# Minibinder mutations against a bacterial MaoC-like domain-containing protein

Target, a bacterial MaoC-like domain-containing protein: MKVIKSVDDALATIGEELGVSRWVDIDQSRIDSFADVTMDHQWIHVDVEKAKAESPYGATIAHGFLTLSLIPGVSKDNYRVENAKMGINYGLNKVRFLSAVTAGSRIRVRSELADATKVADDTVNLTVRHTVEIDGVDKPAAVAELIARFIW

Starting minibinder: SGLLERLLAVIEAYEEVDRDSQIAMADVHANMVSLIDEYEERKAKGETTEDEAEAAKIVKELRDELKEIIKQVVRENAQ

All structures and binding outcomes here are predictions drawn from models of the interface, not measurements.

1. S21M gives a predicted gain over the starting design and becomes the current lead. In the binder loop before helix 2, S21 hydrogen-bonds to the backbone of target F97. Methionine gives up that bond and packs against target R96, which loses its salt bridge to binder D18. Arginine has a long hydrocarbon stem, and covering it with a flexible nonpolar side chain may be worth more than those polar contacts.

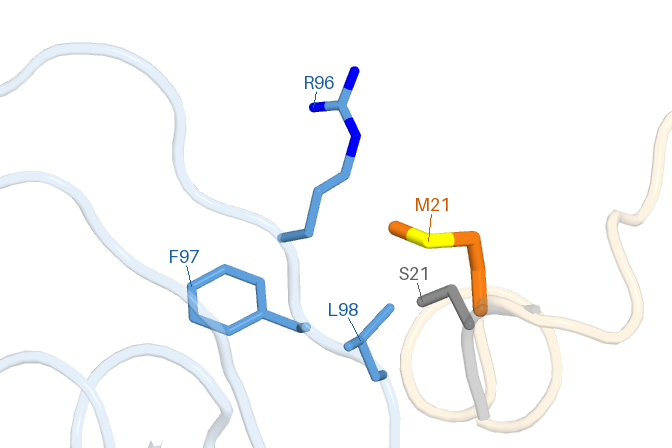
S21M near target R96, F97 and L98, with the old side chain in gray, the new one in orange and target residues in blue. In every panel, a dashed line is a polar contact in that particular model; the description keeps to bonds found in a majority of the models.

2. With M21H, the modelled interaction gets weaker, so methionine stays. The model cannot place this design reliably, leaving its contacts unknown. Histidine's rigid, polar ring may be less able than methionine to lie along target R96.

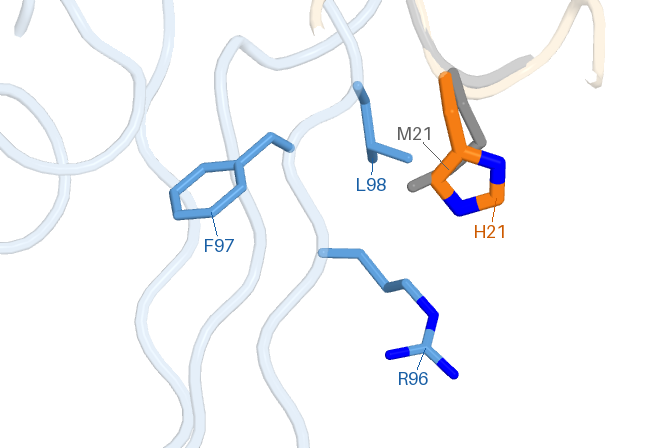
M21H beside target R96, F97 and L98.

3. M21S/H29Q is much less likely to bind, by the model, and both mutations are dropped. The lead packs M21 on target R96 and H29, in helix 2, on target P56; the new design has no dependable bound structure. Restoring serine undoes the earlier gain, but the starting design forms a defined interface with S21, so losing the histidine ring against the proline probably adds to the damage.

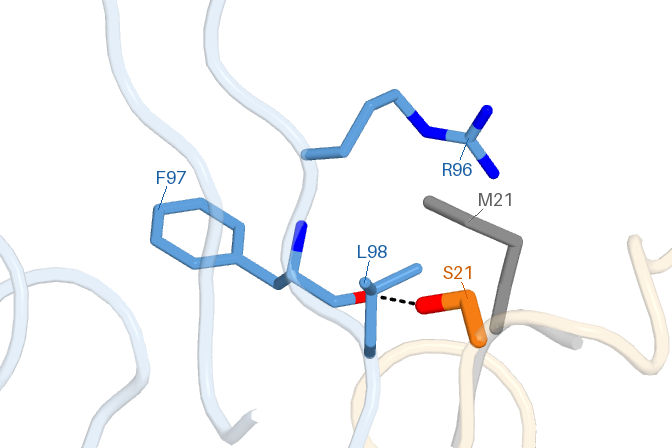
M21S with target R96, F97 and L98.

4. A26L brings a predicted loss and is not kept. A26, in binder helix 2, lies just within reach of target I44, Y57 and I61. That nonpolar setting might seem to invite leucine, but the resulting complex is too uncertain to interpret. The gap may have room for little more than a methyl group.

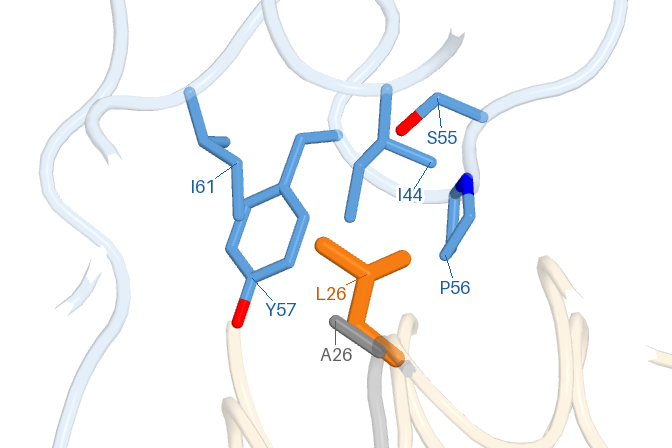
A26L among target I44, S55, P56, Y57 and I61.

5. D37Q/N77D leaves predicted binding about the same, and the current lead stands. In helix 2, the salt bridge from D37 to target K50 becomes a hydrogen bond from glutamine. In helix 3, D77 keeps the packing of N77 on target K139 and adds a salt bridge to it, but lacks the backbone hydrogen bond to target D138. The binder's last residue, Q79, also loses its hydrogen bonds to target G136 and D138. These changes may offset one another.

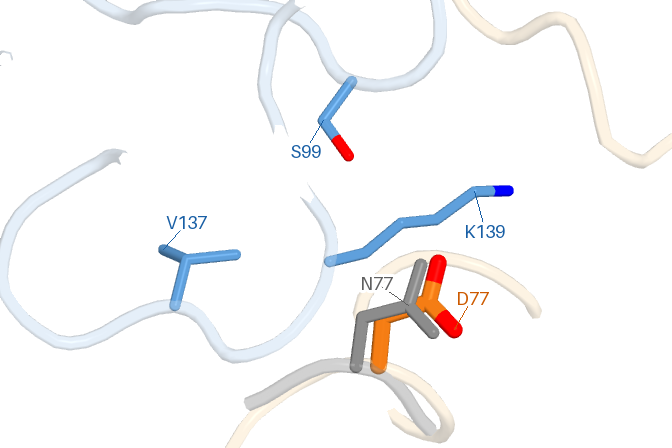
N77D near target S99, V137 and K139.

6. D27M produces a large predicted gain and takes over as the current lead. D27, in helix 2, only grazes target Q42, while methionine reaches lightly toward I44, H45 and I61 as well. Nearby, binder N31 gains a hydrogen bond to target Q42, and binder Q22 packs on target Y57. In exchange, Q22 loses its backbone bond to target L98, and binder D20 its salt bridge and hydrogen bond to target K139. Methionine's light contacts hardly explain so large a gain; removing a charge from a partly nonpolar site, where it is costly to shield from water, may contribute.

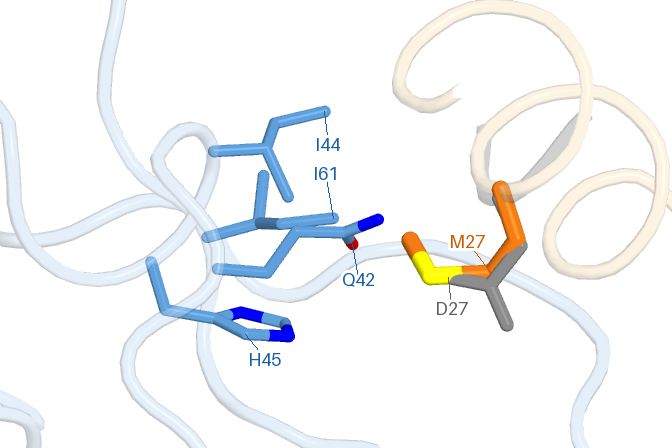
D27M facing target Q42, I44, H45 and I61.

7. L66K makes the modelled interaction much weaker and is set aside. L66, in binder helix 3, has no persistent contact with the target, yet the lysine design cannot be positioned with confidence. The effect is probably indirect: leucine may help hold the binder's helices together, a job that suits a charged side chain poorly.

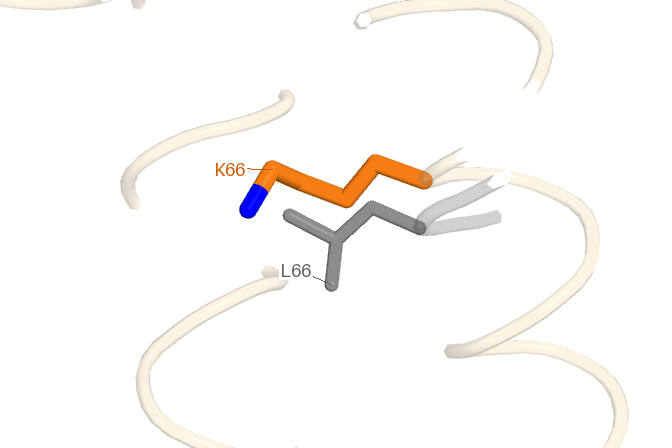
L66K, with no target residue close enough to be drawn.

8. For K67E, the model predicts a large loss, and lysine is retained. K67, in helix 3, packs against target P56, and the glutamate design yields no trustworthy complex. Glutamate offers less hydrocarbon to lay against a proline and may put negative charge near target E54, either of which could account for the result.

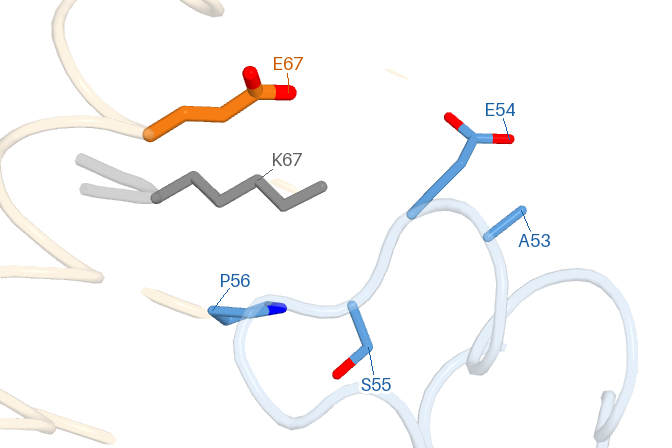
K67E laid onto the earlier design's pose, beside target A53, E54, S55 and P56.

9. K71N is less likely to bind, by the model, so the current lead is unchanged. One helical turn beyond K67, binder K71 also rests on target P56, whereas the shorter asparagine scarcely reaches it. This suggests that lysine is useful here for the nonpolar part of its side chain.

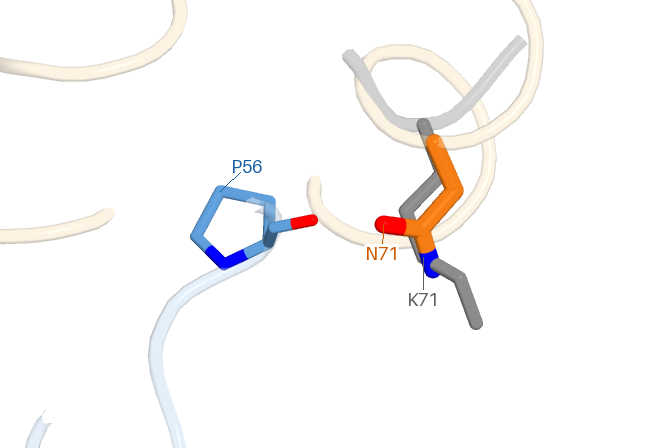
K71N next to target P56.

10. V33I leads to a large predicted loss and is discarded. V33, in helix 2, packs on target W43. Isoleucine keeps that contact and extends to target E54, while binder D20 regains its bonds to target K139 and binder Q22 its backbone bond to target L98. The added contacts do not explain the loss. Possibly the extra carbon crowds the acidic E54 or shifts how the helix sits.

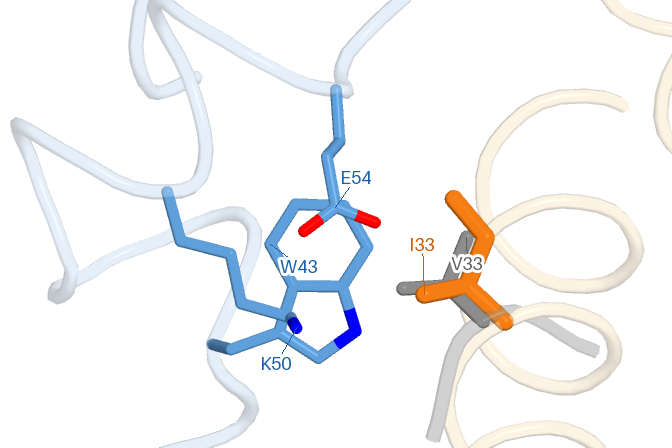
V33I with target W43, K50 and E54.

11. M27Q weakens the modelled interaction, and M27 remains. Glutamine still brushes target Q42 and I44 but no longer H45 or I61. Binder Q22 shifts from target Y57 toward L98, binder A26 loses its packing on Y57, and binder I23 comes off target S99. Glutamine is uncharged and close to methionine in length, so nonpolar character, beyond the mere absence of charge, seems to matter at position 27.

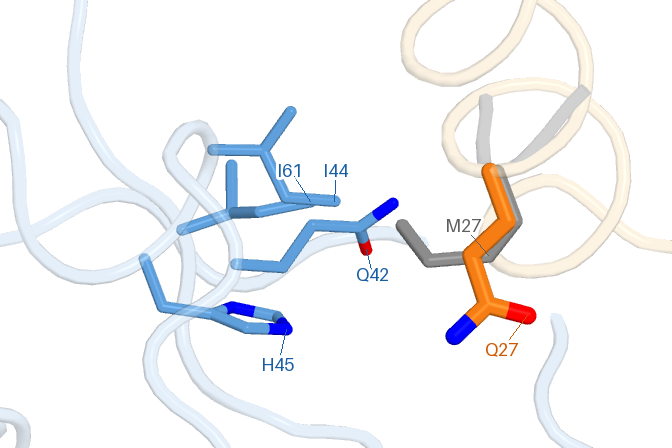
M27Q near target Q42, I44, H45 and I61.

12. With D37F/K71I, predicted binding falls sharply, and neither mutation is carried forward. D37 pairs with target K50, despite lying near the like-charged E54; phenylalanine finds no lasting partner there. I71 packs on target P56 as lysine does, and binder N31 loses its hydrogen bond to target Q42. Leaving K50 unpaired is a plausible cause, and would fit the tolerance of hydrogen-bonding Q37 in design 5, but neither mutation is tested alone.

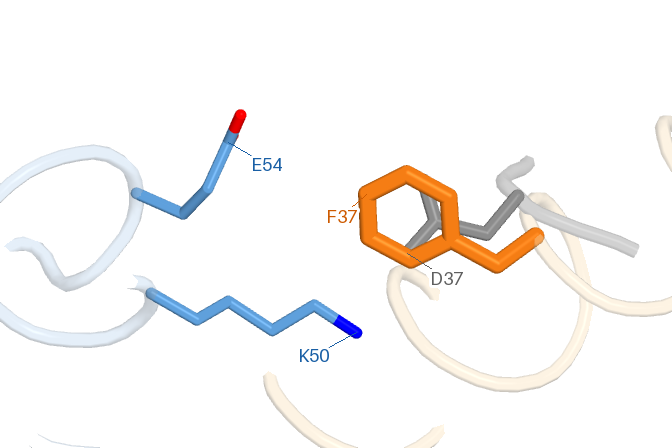
D37F opposite target K50 and E54.

13. N31P is far less likely to bind, by the model, and is left behind. N31 hydrogen-bonds to target Q42, whereas proline makes only glancing contact, and binder Q22 loses its packing on target Y57. Proline also lacks the backbone NH that a helix needs, so it probably distorts helix 2, which carries much of the interface.

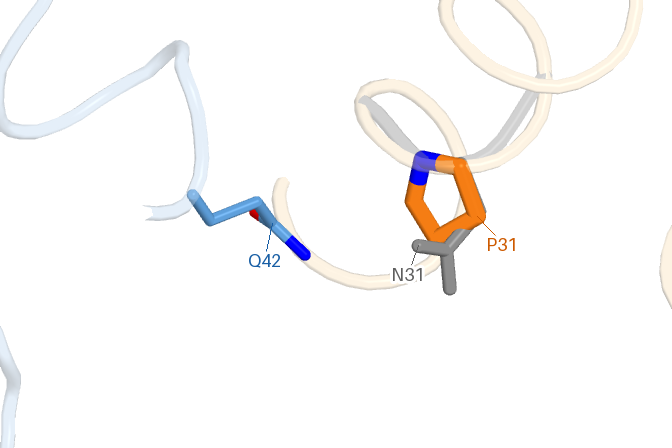
N31P beside target Q42.

14. I70D causes a large predicted loss, so isoleucine stays. From helix 3, I70 packs against both P56 and Y57 in a target loop. No reliable binding mode emerges with aspartate. A short, charged side chain is a poor match for these rings and would probably have to shed water without finding a partner.

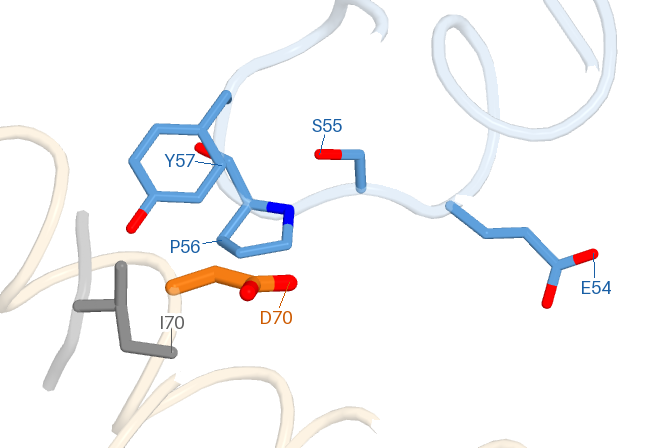
I70D laid onto the earlier design's pose, near target E54, S55, P56 and Y57.

15. I23Y/V73I strengthens the modelled interaction and becomes the current lead, with both mutations kept. I23, early in helix 2, packs on target F97, S99 and A100. Tyrosine keeps F97 and A100, extends to I61, H63 and G64, and hydrogen-bonds to the G64 backbone, while its own backbone bonds to target L98. Binder Q22 trades its contacts with target Y57 and A100 for hydrogen bonds to L98 and S99, and binder D20 regains its backbone bond to target K139. Position 73, in helix 3, has no sustained target contact as either residue. The contacts point toward tyrosine, although a contribution from V73I cannot be excluded.

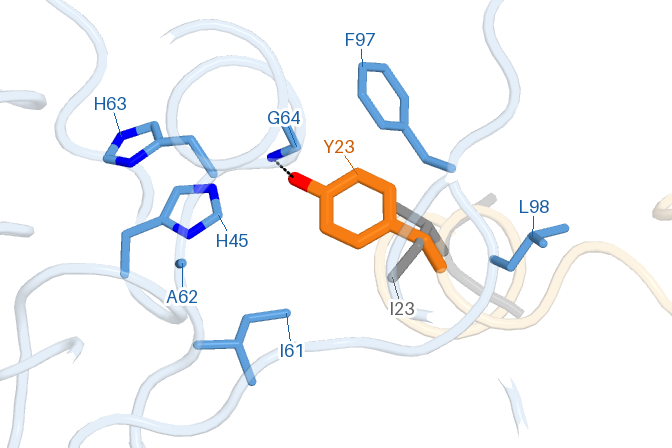
I23Y among target H45, I61, A62, H63, G64, F97 and L98.

16. Y23Q results in a predicted loss, and tyrosine is retained. Glutamine preserves the contacts with target F97, L98 and A100 and hydrogen-bonds to the backbone of target A62, but loses I61, H63 and G64. Binder Q22 also moves its packing from target K139 to S99. A replacement hydrogen bond apparently cannot make up for the space that the aromatic ring fills.

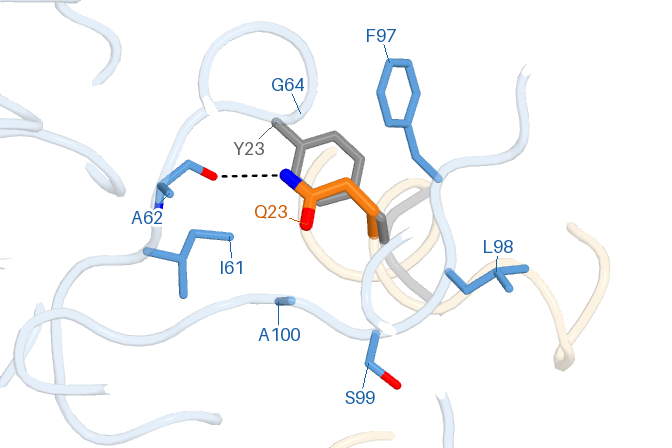
Y23Q with target I61, A62, G64, F97, L98, S99 and A100.

17. Q22E yields a predicted gain and is adopted as the current lead. At the start of helix 2, Q22 hydrogen-bonds to target S99 and the L98 backbone, and packs on target K139. Glutamate instead packs on target Y57 and S99 and hydrogen-bonds to Y57 and the A100 backbone. No salt bridge appears, so the benefit may come from the carboxylate being a strong acceptor for the tyrosine hydroxyl and the backbone NH.

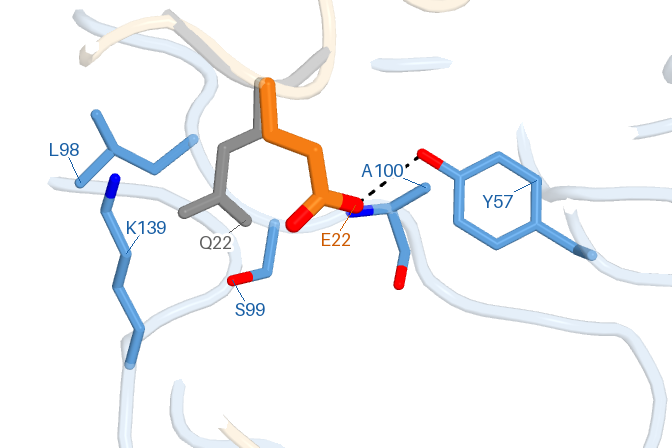
Q22E near target Y57, L98, S99, A100 and K139.

The best design overall carries S21M/Q22E/I23Y/D27M/V73I. It has a confidently modelled interface and is predicted to be much more likely to bind than the starting design.

Final minibinder: SGLLERLLAVIEAYEEVDRDMEYAMAMVHANMVSLIDEYEERKAKGETTEDEAEAAKIVKELRDELKEIIKQIVRENAQ

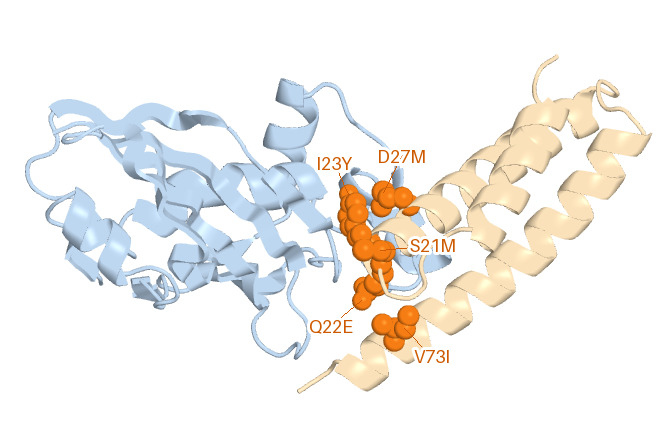
The final complex, with the target in pale blue, the binder in pale orange and side chains that differ from the start as orange spheres.

For this target, the predictions favor an interface centered on binder helix 2 and the loop before it. They prefer flexible nonpolar side chains at 21, against target R96, and at 27, against target I44. At 22 they favor an acidic acceptor for target Y57 and A100, and at 23 a tyrosine reaching from target F97 to G64. Binder A26 and V33, facing target Y57 and W43, appear best left at their present size. Polar partners suit the target's polar groups: N31 for Q42, S34 (never varied) for the NH of W43, and D37 for K50.

The models also favor keeping the target's P56–Y57 loop covered, by binder H29 and by the hydrocarbon portions of K67, I70, K71 and V74 in helix 3. They argue against acidic residues at 27, 67 and 70, a short polar residue at 71, extra bulk at 26 or 33, proline at 31 and lysine in place of L66. On weaker evidence, they also discourage leaving target K50 without a polar partner.